Side-chain chemistry of a minibinder against GADD45 gamma

A binder for this site on GADD45 gamma (growth arrest and DNA damage-inducible protein, here from Marmotini) has to cover a largely helical surface where nonpolar side chains lie among polar and charged ones. Burying the nonpolar groups is favorable, but stripping water from their neighbors is costly unless they find new partners.

The target sequence is: MTLEEIRGQDTVPESTASMQGAGKALHELLVSAQRQGCLTAGVYESAKVLNVDPDNVTFCVLAADEEDEGDIALQIHFTLIQAFCCENDIDIVRVGDVQRLAAIVGTGDEAGTPGDLHCILISNPNEDAWKDPALEKLSLFCEESRSVNDWVPNITLPE

The starting binder, 64 residues with two helices, is: QEEEDILIKILKRALKFFRKIIKRIRKKSKKGGRRSRQKIEFIEKLLEKAEEILEKYEEKLERQ

In silico complex, binder last:
Amino acid sequence: MTLEEIRGQDTVPESTASMQGAGKALHELLVSAQRQGCLTAGVYESAKVLNVDPDNVTFCVLAADEEDEGDIALQIHFTLIQAFCCENDIDIVRVGDVQRLAAIVGTGDEAGTPGDLHCILISNPNEDAWKDPALEKLSLFCEESRSVNDWVPNITLPE
Amino acid sequence: QEEEDILIKILKRALKFFRKIIKRIRKKSKKGGRRSRQKIEFIEKLLEKAEEILEKYEEKLERQ
Repeated sequence: MTLEEIRGQDTVPESTASMQGAGKALHELLVSAQRQGCLTAGVYESAKVLNVDPDNVTFCVLAADEEDEGDIALQIHFTLIQAFCCENDIDIVRVGDVQRLAAIVGTGDEAGTPGDLHCILISNPNEDAWKDPALEKLSLFCEESRSVNDWVPNITLPE
Repeated sequence: QEEEDILIKILKRALKFFRKIIKRIRKKSKKGGRRSRQKIEFIEKLLEKAEEILEKYEEKLERQ
């Protein structure tokens, strides 16, 4: 038994490179979903969509920074949204930089509530969105994360 | 004070509702494999965390 075999068996294949690729893929997905008008933002608005029509939701992003740890209502909602997405097999990730997220999705759209980017849902608008390479990469990333018992993995958005 | 009590009541109702969902998931997962059990364990840990957060918040309010 060699050290190379031990490393090869214990490592998730290309997970470090997949993490950097996952950030770029998330960035691309957010831009694409916003342009197509299939992006829902806000914890309360997202909870409504999940409760009414979860079958059309393909991806979920939870965003919080360290100051949000003291927000009791937010923490409870995050917990419930995570559980709901996992129960319904909706891919879900966390990002730790709310300002970087805001820079990507912007505030110049039809969004009337610029201050609540803590939860973002991405819906599947049509069959062409199913073939989106960014969504496919993220789906694979989330499945790999689940195989190592990481049900809501973190993604770092690119600068 | 009364606004904080209302928030706690709403959140407790949400947790009770989610426990009903967990019971349904467990019933379905009797036939499930390892992945299904891991998913349920994760969801149960999430609910325990949410309950712990609420309990600490309630204790904080009682000291006032």

All structures and binding outcomes here are computational estimates, and none has been measured. Each candidate is made from the incumbent, the best design so far, and compared with it. Replacements are always in the binder. Residues numbered above 64 belong to the target, and lower numbers belong to the binder unless stated otherwise.

The first candidate makes L7I in helix 1, where leucine rests against target A73. Predicted affinity is about the same, and the starting design stays. Isoleucine loses the contact while F17 gains one with F84, so the A73 contact may be dispensable or compensated.

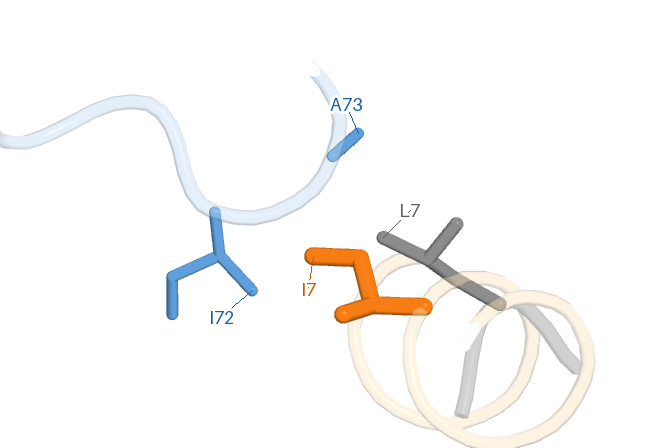
L7I is shown near target I72 and A73, with the old side chain gray, the new one orange and target residues blue. The close-ups each come from a single predicted structure, whose polar contacts are dashed; the discussion ignores those that don't recur across predictions.

F42L, in helix 2, replaces a ring that lies against C86, W151 and V152. It is predicted to impair binding and is dropped. The complex cannot be modelled reliably, but a reasonable inference is that leucine lacks the broad, flat surface that suits this patch.

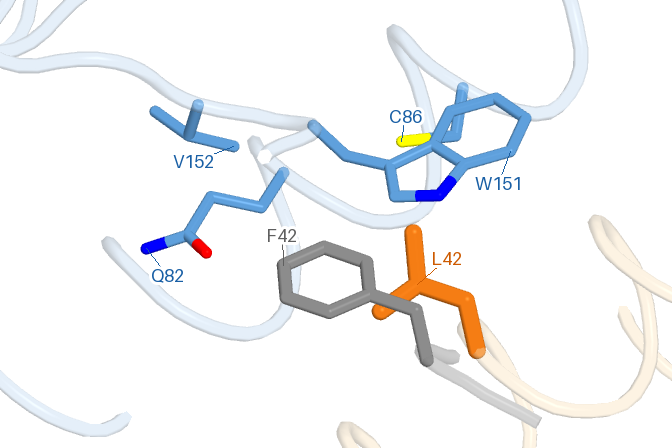
F42L is shown with target Q82, C86, W151 and V152.

The next candidate combines I25K, K39E, F42W and Y57I. Besides the F42 contacts, these involve I25 against E87, Y57 against I72, and K39, which touches C86 and W151, hydrogen-bonds to the C86 backbone and forms a salt bridge with D89. The predicted effect is strongly negative, with no trustworthy pose. Glutamate at 39 could repel D89, though none of the replacements is isolated.

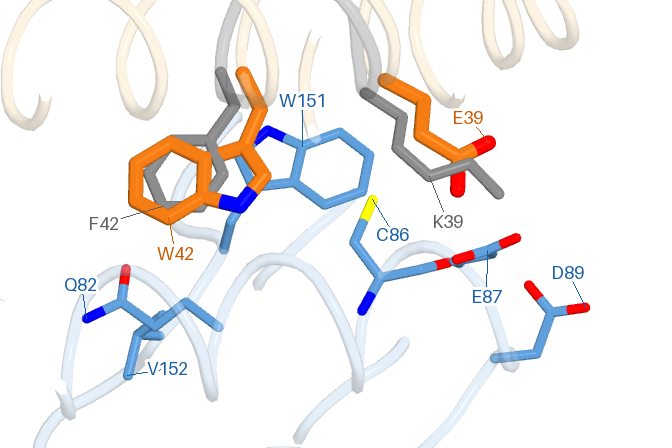
F42W and K39E are shown with target C86, E87, D89 and W151.

A14K, F18Y and A50E come together. A14 grazes L80, F18 covers L80, A83 and F84, and A50 meets T79. Predicted affinity hardly moves, so the incumbent stays. Y18 and E50 both hydrogen-bond to T79, Y18 also bonds to the L80 backbone, and K14 and E50 reach I76. The new bonds may only repay the cost of dehydrating their polar groups.

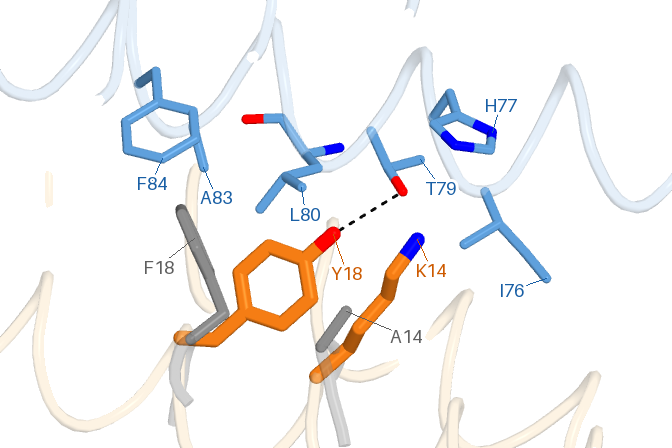
F18Y and A14K are shown with target I76, T79, L80 and A83.

R35S, I43V and L46T all fall in helix 2. R35 pairs with E143 and lies against W151 and the like-charged R146; I43 touches A83, C86 and E87; L46 touches T79, Q82 and A83. The predicted effect is neutral, and nothing is kept. S35 loses contact, while V43 and T46 retain part of their packing. Relief of the R146 repulsion might offset the lost salt bridge.

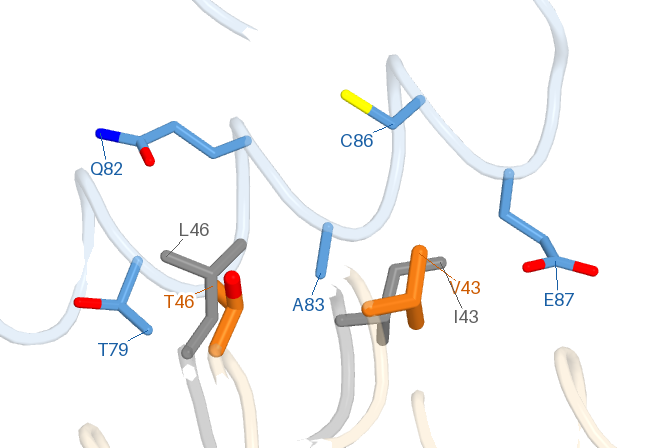
L46T and I43V are shown with target T79, Q82, A83, C86 and E87.

Another candidate carries A14S, F42M, I53V and Y57V. The original residues sit, respectively, near L80, on the W151 patch, against I76 and against I72. This set is expected to reduce affinity sharply, and its placement is uncertain. Loss of the ring at 42 echoes F42L, but the smaller side chains at 53 and 57 could also contribute.

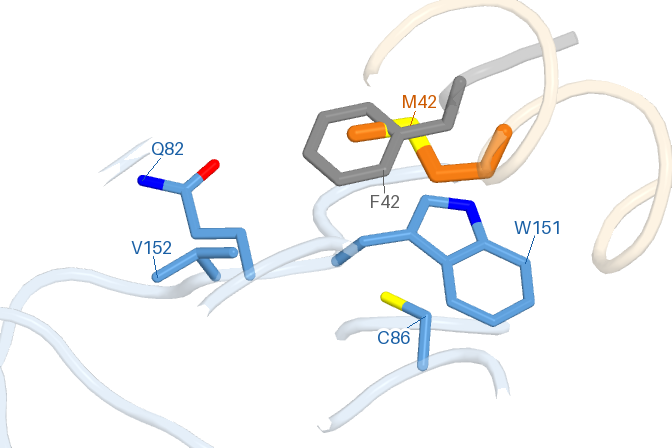
F42M is shown with target Q82, C86, W151 and V152.

A14V, I21T, F42Y and L46Y alter residues facing L80, E87, the W151 patch and the stretch from T79 to A83, respectively. Predicted affinity is much lower. No dependable structure emerges, so crowding by the larger residue at 46 is only one possible cause.

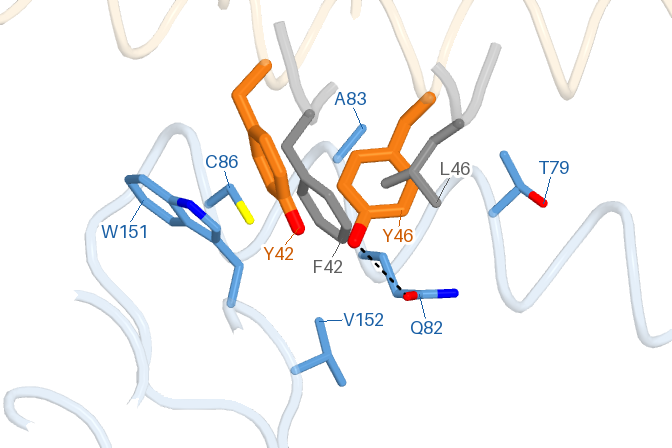
F42Y and L46Y are shown with target T79, Q82, C86 and W151.

I21L alone changes a helix 1 residue that leans on E87. Binding is predicted to stay much the same, and isoleucine remains. Leucine meets L80 and F84 instead, while F18 loses F84, which suggests that packing is merely redistributed.

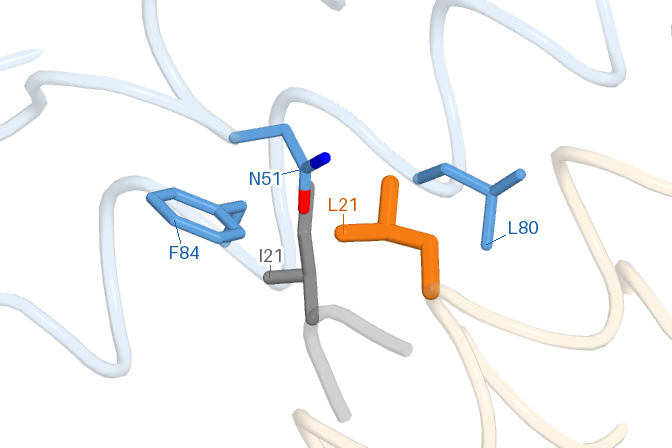
I21L is shown with target N51, L80 and F84, with the old binder laid onto the new pose.

Next come I21F, I43K, L46D and L54M. I21 touches E87, I43 and L46 flank A83, and L54 meets I76. Together they are predicted to impair binding severely, leaving no reliable pose. Burying charges at 43 and 46 is a plausible cause, although the other replacements cannot be excluded.

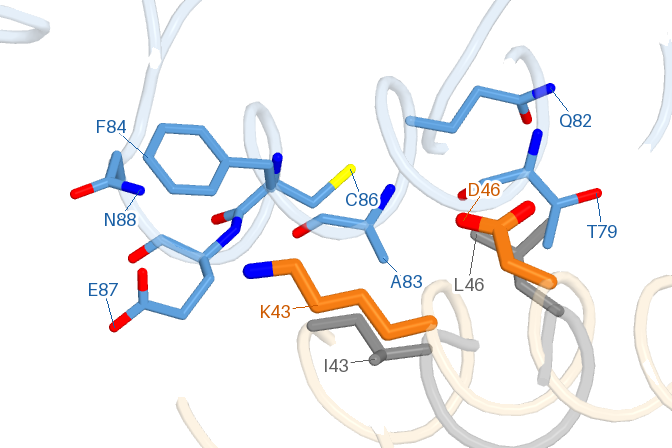
I43K and L46D are shown with target T79, Q82, A83, C86 and E87, with the variant laid onto the earlier pose.

L7I returns alongside I53L and K56M. L7 touches A73, I53 touches I76, and K56 has no regular partner. The predicted effect is positive, and this candidate becomes the incumbent. L53 spans I72, Q75 and I76, M56 brushes I72, and I7 again loses contact. Since L7I alone is neutral, the wider reach of leucine at 53 is an attractive explanation, though M56 may share the credit.

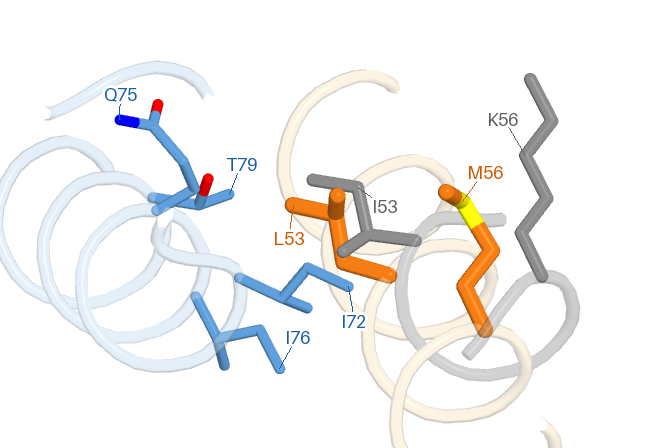
I53L and K56M are shown with target I72, Q75, I76 and T79.

E59A removes a helix 2 charge that makes no lasting contact with the target. Predicted affinity is essentially unchanged, and the replacement is not kept. Alanine also has no partner, which probably explains the indifference.

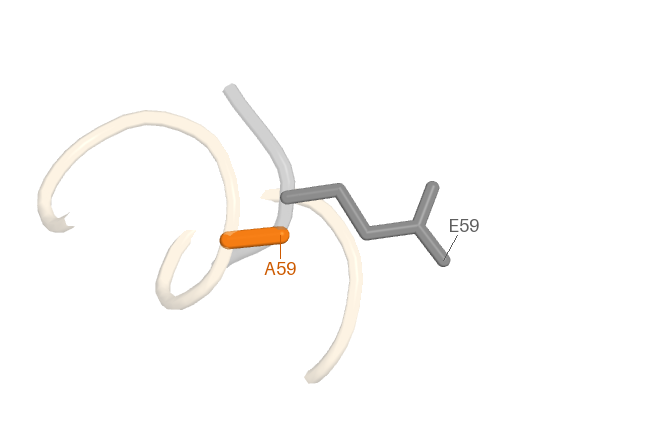
E59A is shown with no target residue close enough to draw.

E41R reverses another helix 2 charge outside the interface. The predicted effect is again neutral, and E41 stays. Arginine finds no partner either; elsewhere, M56 settles against I72 and Q38 leaves N149.

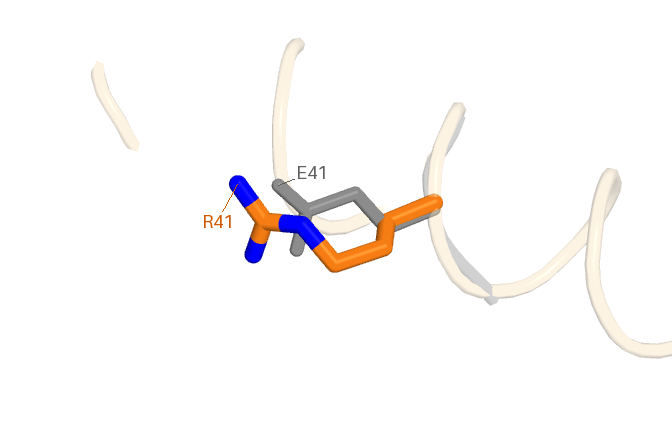
E41R is shown with no target residue close enough to draw.

F42Y, I43A and L54I change the ring on the W151 patch, its neighbor now touching C86 and E87, and a leucine against I76. Expected affinity is similar, so the incumbent holds. Y42 keeps C86 and W151, loses V152 and hydrogen-bonds to Q82; A43 loses contact, and I54 keeps I76. Tyrosine can therefore fit at 42, suggesting that its earlier poor showing depends on the surrounding sequence.

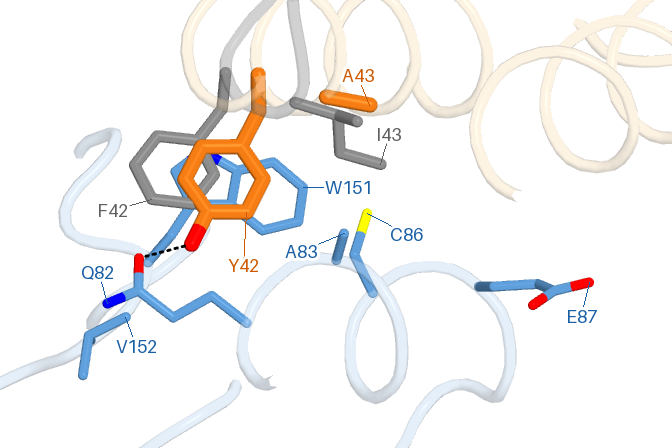
F42Y and I43A are shown with target Q82, C86, E87 and W151.

The next set is R13M, R34H, I43L and K60Y. R13 and R34 lack regular partners, I43 meets C86 and E87, and K60 skims G70 and I72. The set is expected to enhance affinity, and all four replacements are carried forward. Only L43 holds a contact, lying against A83 and C86, while L11, F18 and I21 gain A73, T79 and A83, respectively. Leucine may seat the helices better, but some contacts are also lost and its contribution is not isolated.

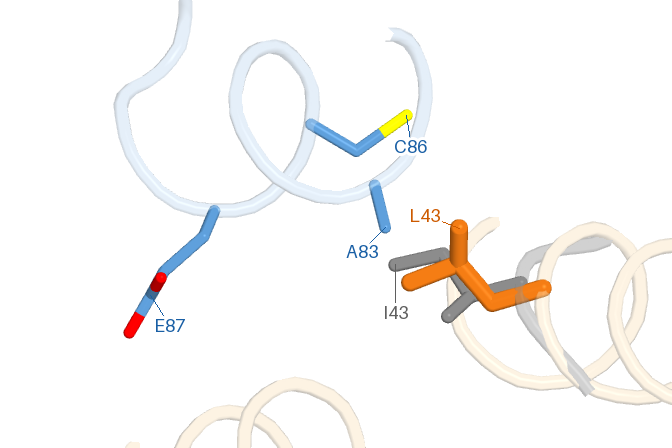
I43L is shown with target A83, C86 and E87.

F17L replaces a helix 1 ring that rests on L80. Predicted affinity is higher, making this the new incumbent. Leucine touches the same residue, so the contacts do not explain the gain.

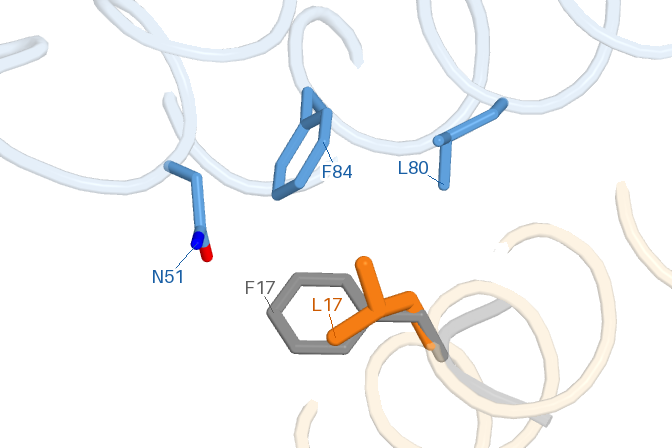
F17L is shown with target N51, L80 and F84.

A14K, I21F, K49Y and L53Q follow. A14 and K49 lightly touch L80 and Q75, respectively; I21 lies against A83, F84 and E87, and L53 against Q75 and I76. The predicted effect is strongly negative, and the set is dropped. K14 hydrogen-bonds to H77 and Y49 reaches the target's N-terminal residues, but F21 keeps only E87 and Q53 barely engages. Salt bridges from R24 to E87 and K39 to D89 also disappear. These losses probably outweigh the added contacts.

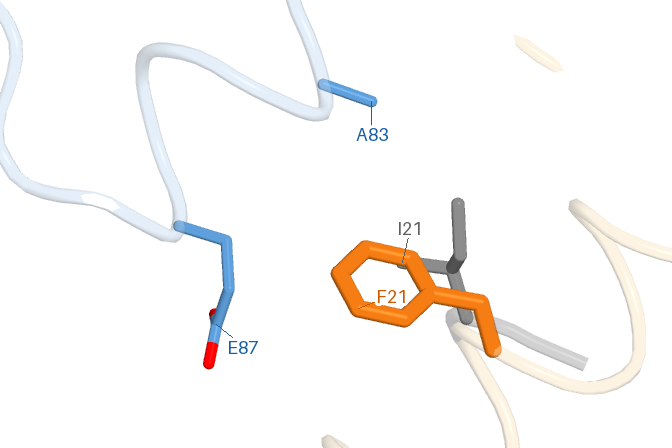
I21F is shown with target A83 and E87, with the old binder laid onto the new pose.

L11V, R37K and E55P change a helix 1 leucine touching A73 and I76, and two helix 2 residues outside the interface. Predicted affinity is far lower, so the incumbent stands. V11 contacts I76 and L80, while L17, F18 and I21 each lose a partner. Proline, which lacks a backbone amide hydrogen, may disrupt helix 2, or the shorter valine may shift helix 1.

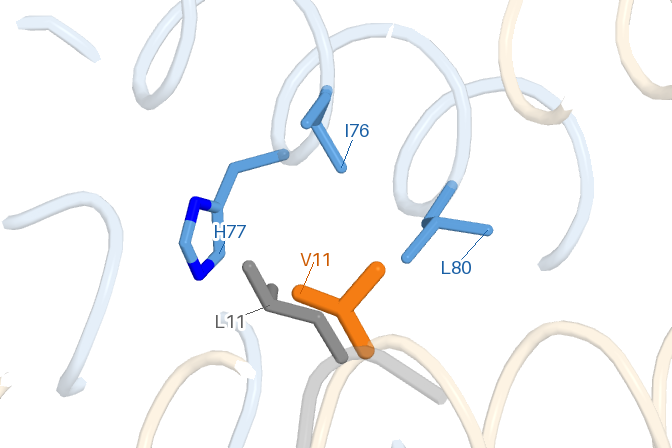
L11V is shown with target I76, H77 and L80, with the old binder laid onto the new pose.

The best design overall carries L7I, R13M, F17L, R34H, I43L, I53L, K56M and K60Y, and its predicted affinity is much higher than that of the start.

Its sequence is: QEEEDIIIKILKMALKLFRKIIKRIRKKSKKGGHRSRQKIEFLEKLLEKAEELLEMYEEYLERQ

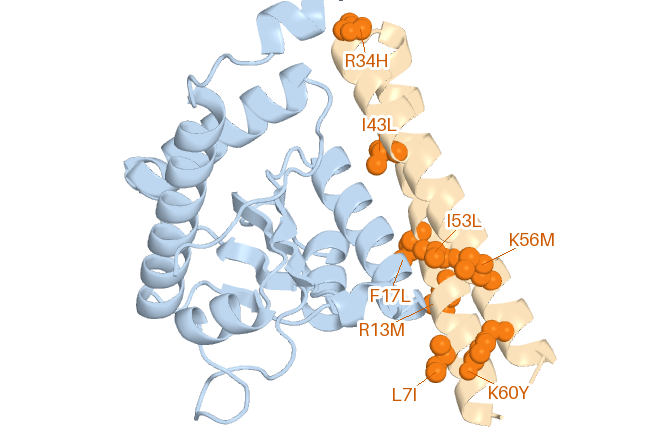
The final complex shows the target in pale blue and the binder in pale orange, with side chains that differ from the start as orange spheres.

The predictions favor a mostly nonpolar binder face along the target helix from I72 to E87. Helix 1 supplies L11, L17, F18, I21 and I25, and helix 2 supplies L43, L46, A50, L53 and Y57. Leucine is favored at 17, 43 and 53, although only at 17 is its benefit isolated. Position 42 appears to need a phenylalanine or tyrosine ring against C86 and W151. Around this face, basic side chains meet target acids, R24 with E87, K39 with D89 and R35 with E143, though the last pair seems dispensable.

The predictions argue against an aliphatic residue at 42. Less certainly, because the evidence comes from combined replacements, they disfavor an acid at 39, charges at 43 and 46, a bulky ring at 21 or 46, a polar residue at 53 and proline within helix 2. Added hydrogen bonds and charge changes outside the interface bring no clear predicted gain in the candidates that feature them most directly, so preserving close nonpolar packing comes first.